# Substitutions in a minibinder against NinB

The target is the NinB protein: MKKITIPSNVKNGKLVQNRNLIQKAITSFEDTNINITIERRSKKRSVQQNAFYWGVWIPIIQQAMNDTWGEFYPPNEVHNVLKALCNYEERPNPATGEIQRVPMSSTKLTTYEWEKEFKQQVRQMCMDNFNLDLPEPDNEE

The starting minibinder is: MSAEVQSVLADFRQLTAKAQRAALHMYIRMAERSKREYFDYLREAKEFDPEKERTLRRAYEKDLELVIEMRKIIKARQ

Computed backbone of the complex, before any changes:
């Protein structure tokens, strides 16, 4: 069984974000023994965005692809499919040198706007193909 | 062929055969959505907006071109 990581937030001692997705994950482990890890999330946005994509979105999309087509898609194959379908390229950010994802046909936009566009394309594709609503990270900066 | 279409196809060619079949299935669904959005706009818009029509039309045309080209790539590989 795979490890599933789902972000949430706590208010009045209760989880608020992504309850349905958390419940689906719990149900997928029915009749098994599990470990649950709860940790405070970082406020560093650019590192959080990359870790969230690879640590949260990719495993969820991988499971959906594996289940739908009866094949095993390694995480890098999942990423490569998304890259091919969402029409972006990776190139150095001219201000920071960090690799960023940009649509090939777009005018110059901030890293924010490039990531928003890619994520929206991925969200639409997942809804269309899997009826899957991907979790969002906190927008804490 | 636009640079966007060429970039998508370049990435698509690098996929394994099983990943190409998955990608094509997923892209066909995306193309069906862009088609519905365009033709629903033509059929149901109360006010015609030329910029919106052009945006929806170009999105549909791009997606159709990609599906056609992806099918050719898969067929050539068989």

Every structure and binding outcome described here is a computational prediction rather than a measurement.

## Round 1: histidines in place of Glu4 and Thr16, leucine in place of Ala22

Problem: The binder's Glu4 grazes NinB's Met104 and Ser105, Thr16 grazes target Glu77, and Ala22 rests against target Trp69 and Tyr73. Would these substitutions tighten or loosen the grip?

Solution: Loosen it, predictions say, so the starting design remains the parent, the best so far. His4 meets target Arg101, His16 presses on Glu77, and Leu22 adds NinB's Met65 and Val81, but the binder shifts. No single substitution can be blamed.

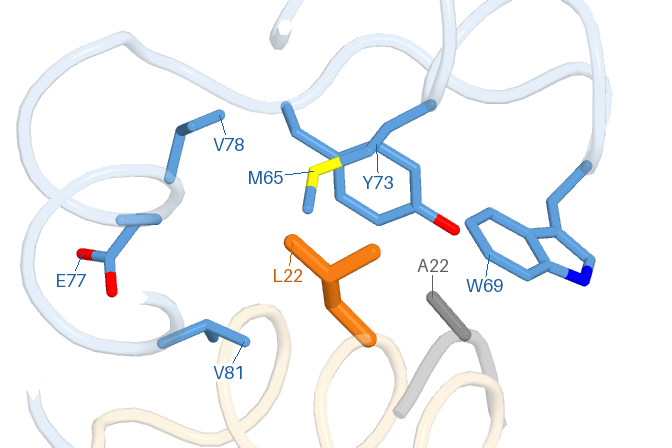
Leucine (orange) in place of Ala22 (gray), near target Met65, Trp69, Tyr73 and Val81 (blue). In every panel, a dashed line is a polar contact in that particular model; a bond that most other predictions lack is treated as absent in the text.

## Round 2: arginine in place of Ala19

Problem: Binder Ala19 only brushes target Tyr73, Glu77 and Val81. Would you keep the arginine variant or drop it?

Solution: Drop it; predicted binding suffers greatly. No reliable bound arrangement emerges, perhaps because a long, charged side chain cannot fit here.

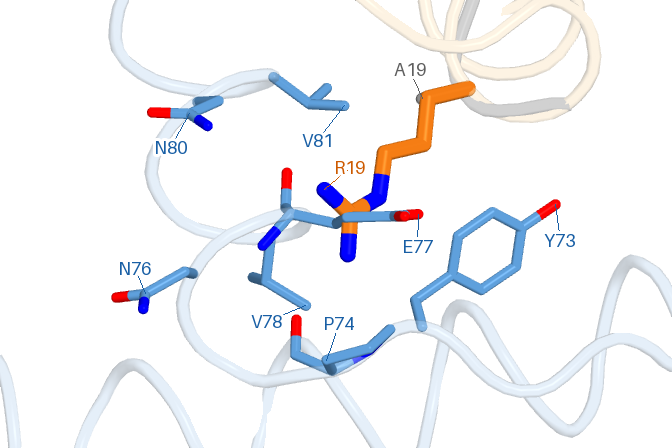
Arginine in place of Ala19, overlaid on the parent's pose near target Tyr73, Glu77 and Val81.

## Round 3: phenylalanine in place of Glu4

Problem: Glu4, in the binder's first helix, hardly reaches target Met104 and Ser105. Does phenylalanine leave NinB bound more firmly?

Solution: Yes, more firmly in the model, and this becomes the parent. The ring lies against target Tyr88 and Arg101, probably burying surface that glutamate leaves exposed.

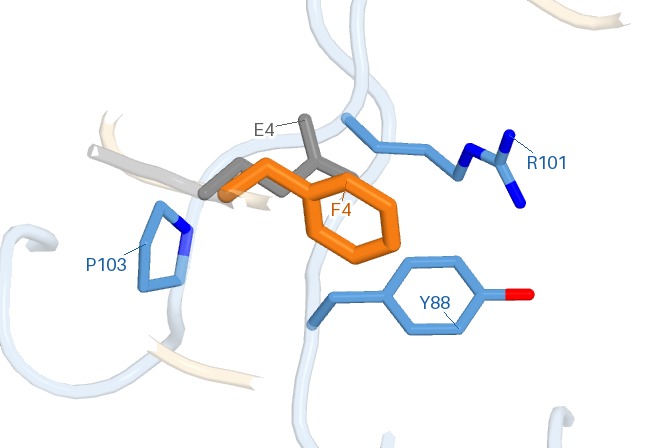
Phenylalanine in place of Glu4 near target Tyr88 and Arg101, with the old binder overlaid on the new pose.

## Round 4: alanine in place of Asp63

Problem: Asp63, in the binder's third helix, forms a salt bridge with target Arg101. How would alanine change the interaction?

Solution: It is predicted to weaken it. Alanine makes no lasting target contact, so apparently nothing compensates for the lost bridge.

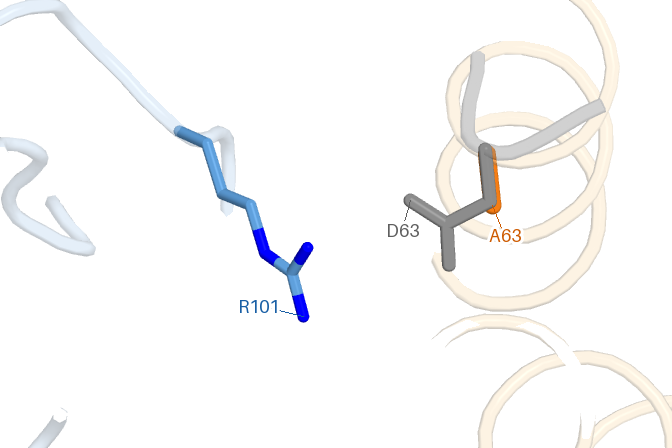
Alanine in place of Asp63, near target Arg101.

## Round 5: proline in place of Phe4

Problem: Binder Phe4 lies against target Tyr88 and Arg101. Would proline tighten or loosen the grip?

Solution: Loosen it, by prediction. Proline touches target Gln100 and Arg101, while binder Ala3 and Arg54 lose contacts. Losing the aromatic ring may matter, as may proline's constrained backbone.

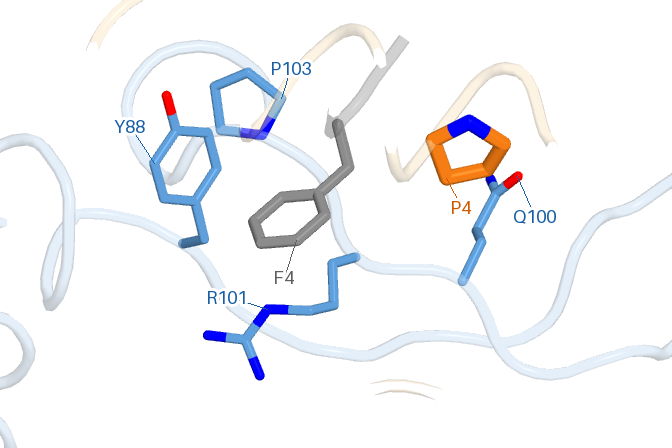
Proline in place of Phe4, near target Tyr88, Gln100 and Arg101.

## Round 6: phenylalanine in place of Ala22

Problem: Ala22, in the binder's second helix, touches target Trp69 and Tyr73. Would you keep this variant or drop it?

Solution: Drop it; modelled binding suffers badly. The ring contacts target Met65, Thr68, Trp69 and Val81, while binder Met26 loses target Trp69 and Met125. It may fit this patch awkwardly.

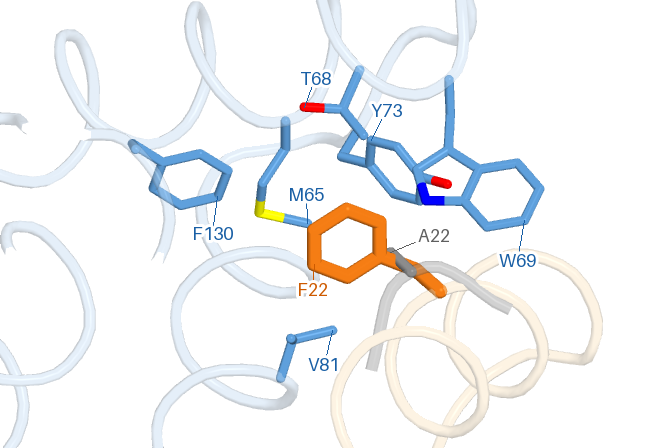
Phenylalanine in place of Ala22, near target Met65, Thr68, Trp69 and Val81.

## Round 7: glutamate in place of Lys62

Problem: Binder Lys62 just skims target Arg101. I'm curious: does glutamate hold NinB more firmly than the parent does?

Solution: Yes, more firmly as computed, making this the new parent. Glu62 forms a salt bridge with Arg101, plausibly turning repulsion into attraction.

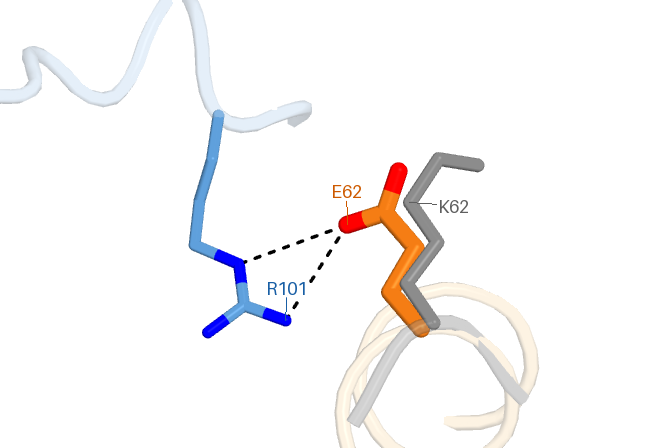
Glutamate in place of Lys62, near target Arg101.

## Round 8: lysine in place of Arg29

Problem: Binder Arg29 leans on target Asn129. How would lysine change the interaction?

Solution: No change is expected, and the parent stays. Lysine, also long and positive, keeps the same contact.

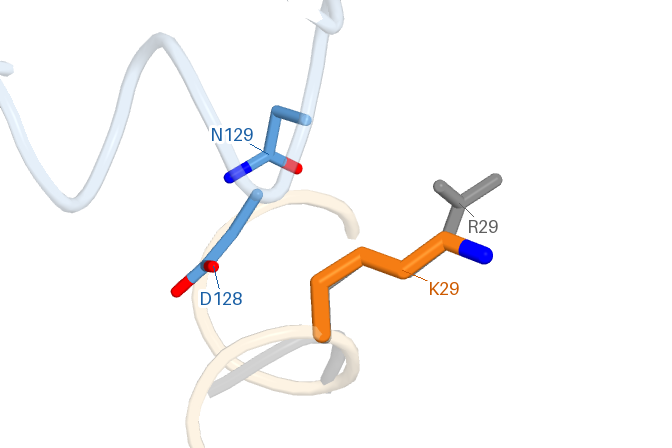
Lysine in place of Arg29, near target Asp128 and Asn129.

## Round 9: arginine in place of Asp63

Problem: Binder Asp63 pairs with target Arg101. Would reversing its charge tighten or loosen the grip?

Solution: Neither, the prediction suggests, so Asp63 stays. Arginine hydrogen-bonds to target Tyr88 and lies against Arg101 despite their like charges. These contacts, which alanine lacks, may offset the lost bridge.

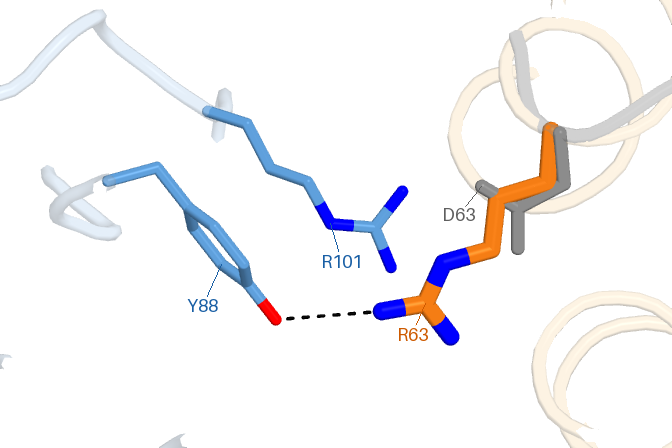
Arginine in place of Asp63, near target Tyr88 and Arg101.

## Round 10: tryptophan in place of Ala22

Problem: Binder Ala22 sits against target Trp69 and Tyr73. Would you keep tryptophan or drop it?

Solution: Either way; predicted binding hardly shifts, and alanine stays. Tryptophan keeps both contacts, adds target Met65, Val81 and Phe130, and hydrogen-bonds to Thr68. Binder Met26 loses the same contacts as with phenylalanine, so neither that loss nor bulk alone explains round 6. Tryptophan's extra contacts may compensate.

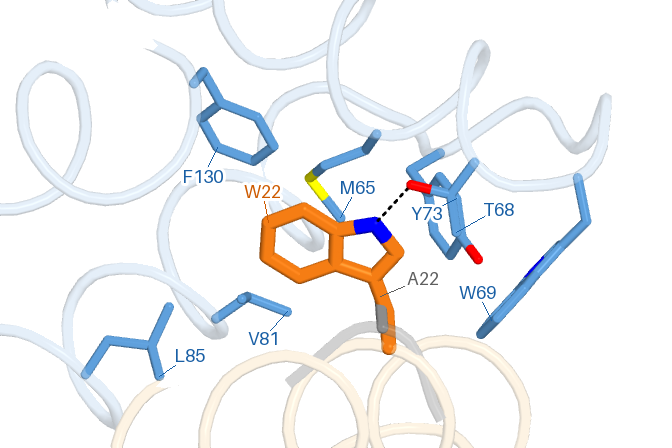
Tryptophan in place of Ala22, near target Thr68, Trp69, Tyr73 and Phe130.

## Round 11: glutamine in place of Tyr27, lysine in place of Arg29, arginine in place of Met30

Problem: These second-helix binder residues touch target Leu85, Asn129 and Met125, respectively. Do the substitutions leave NinB bound more firmly?

Solution: Yes, by prediction, and all three enter the parent. Gln27 nearly loses Leu85, and Lys29 keeps Asn129. Arg30 contacts Met125 and Leu85 and hydrogen-bonds to the latter's backbone, though it nears the target's positive Arg101. Binder Asp11 also gains a salt bridge to target Lys83. The new bonds may help, but only Lys29 is tested alone, where it is neutral.

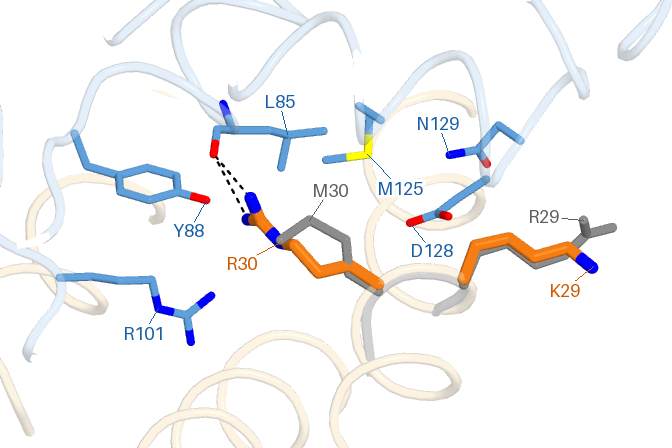
Arginine in place of Met30 and lysine in place of Arg29, near target Leu85, Met125 and Asn129.

## Round 12: histidine in place of Arg33

Problem: Binder Arg33 touches target Gln124 and forms a salt bridge with Asp128. How would histidine change the interaction?

Solution: Hardly at all in the model, so Arg33 stays. Histidine only grazes Asp128, suggesting that the bridge is dispensable or that binder Lys29's new contact there compensates.

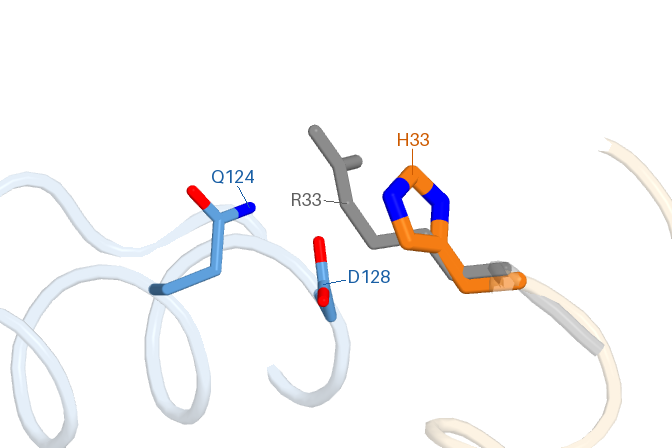
Histidine in place of Arg33, near target Gln124 and Asp128.

## Round 13: phenylalanine in place of Met26

Problem: Binder Met26 nestles among target Trp69, Leu85, Met125 and Asn129. Would phenylalanine tighten or loosen the grip?

Solution: Likely neither, as modelled, and Met26 stays. The ring adds target Met65, Val81 and Phe130, but methionine may already fill this largely hydrophobic patch adequately.

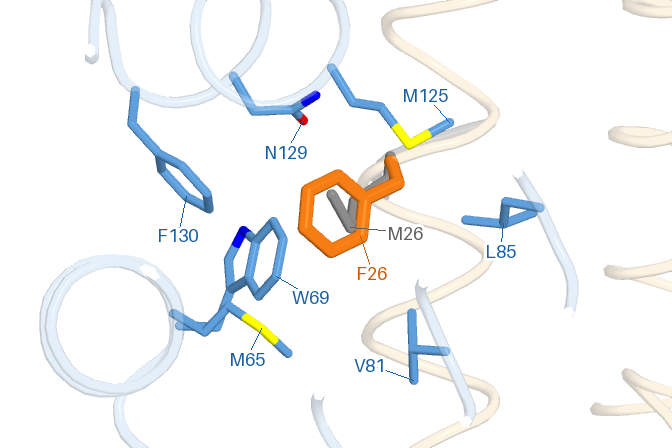
Phenylalanine in place of Met26, near target Trp69, Leu85, Met125 and Phe130.

## Round 14: methionine in place of Asp11

Problem: Binder Asp11 pairs with target Lys83 and touches Ala84. Would you keep methionine or drop it?

Solution: Either way; computed binding holds steady, and the parent stands. Methionine rests on both residues, perhaps trading charge attraction for nonpolar contact.

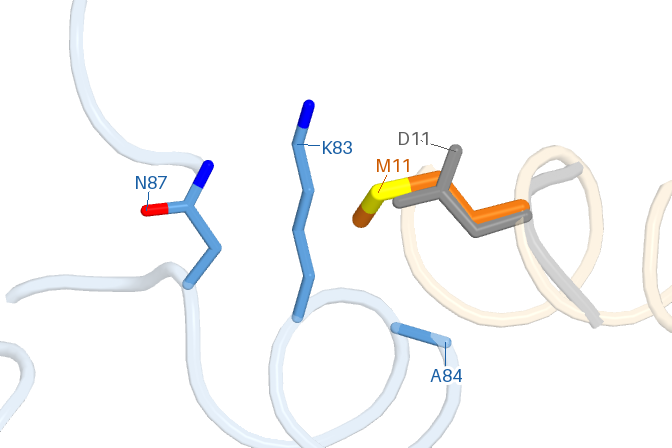
Methionine in place of Asp11, near target Lys83 and Ala84.

## Round 15: histidine in place of Ser7, glutamate in place of Asp11, alanine in place of Glu51

Problem: The binder's Ser7 touches target Pro103, Asp11 meets target Lys83 and Ala84, and Glu51 touches target Gly97. Does this variant hold NinB more firmly?

Solution: No, about as firmly by prediction, so the parent remains. All those contacts persist, which may explain the tie, although binder Thr16 loses target Glu77.

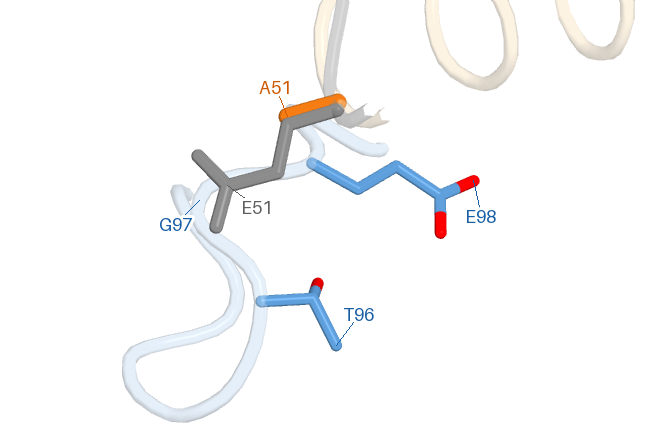
Alanine in place of Glu51, near target Gly97 and Glu98.

## Round 16: glutamate in place of Lys18

Problem: Binder Lys18 lies along target Glu71 and Tyr73 and hydrogen-bonds to Phe72's backbone. How would glutamate change the interaction?

Solution: Little change is predicted, and Lys18 stays. Glutamate keeps Tyr73 but loses the hydrogen bond and meets the target's negative Glu77. New contacts from binder Met26 may offset this.

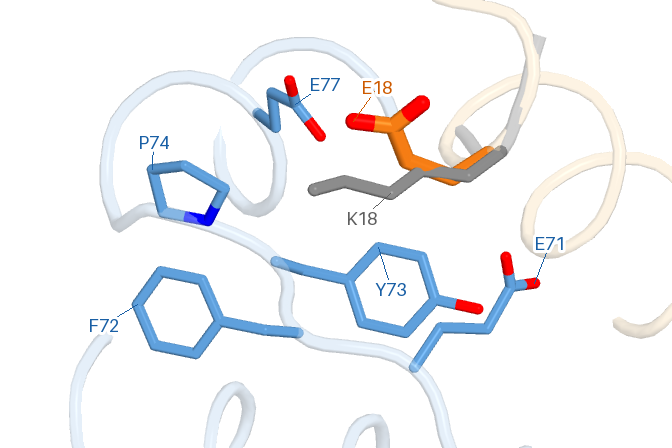
Glutamate in place of Lys18, near target Glu71, Tyr73 and Glu77.

## Round 17: aspartate in place of Glu62

Problem: Binder Glu62 forms a salt bridge with target Arg101. Would the shorter acid tighten or loosen the grip?

Solution: Neither, in the model, and Glu62 stays. Aspartate scarcely reaches Arg101, so round 7's gain may owe more to removing lysine's positive charge than to the bridge.

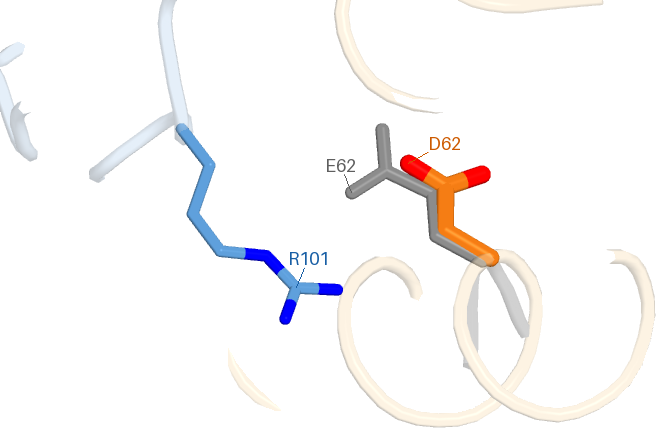
Aspartate in place of Glu62, near target Arg101.

## Round 18: isoleucine in place of Lys18, serine in place of Glu51, glutamate in place of Thr55

Problem: The binder's Lys18 contacts target Glu71, Phe72 and Tyr73, Glu51 touches target Gly97, and Thr55 hydrogen-bonds to target Ile99's backbone. Would you keep this variant or drop it?

Solution: Either way; expected binding barely moves, and the parent stands. Ile18 retains Tyr73, Ser51 hydrogen-bonds to target Glu98, and Glu55 preserves the Ile99 bond. Gains and losses may cancel.

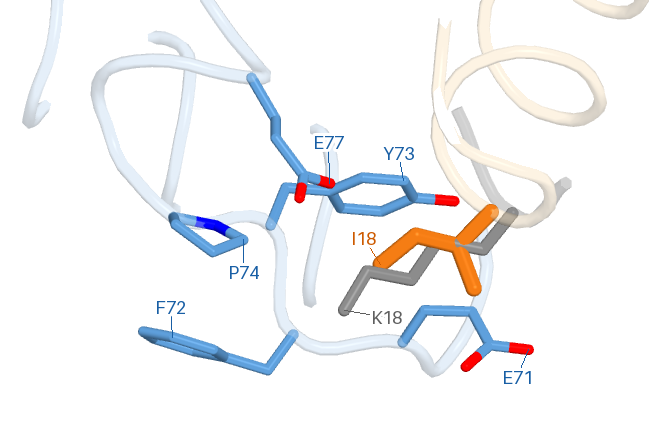
Isoleucine in place of Lys18, near target Glu71, Phe72 and Tyr73.

## What NinB wants from a binder

The best design comes from round 11, carries Phe4, Gln27, Lys29, Arg30 and Glu62, and is predicted to bind far better than the start: MSAFVQSVLADFRQLTAKAQRAALHMQIKRAERSKREYFDYLREAKEFDPEKERTLRRAYEEDLELVIEMRKIIKARQ

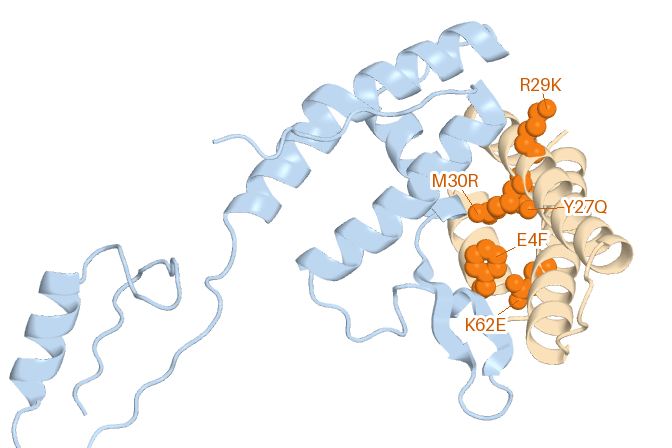
The final complex, with NinB pale blue, the binder pale orange and the substituted side chains as orange spheres.

Around target Arg101, the predictions favor phenylalanine at binder position 4, an acid at 62, and a side chain at 63 that reaches the target, as aspartate and arginine do. Over the hydrophobic surface of target Trp69, Leu85 and Met125, they favor alanine at binder position 22, with tryptophan tolerated, methionine or phenylalanine at 26, and Gln27, Lys29 and Arg30 as a set. Binder positions 11, 18 and 33 accept quite different chemistry.

The predictions disfavor arginine at binder position 19 and phenylalanine at 22 most strongly, followed by proline at 4 and alanine at 63. Extra contacts alone do not ensure better predicted binding.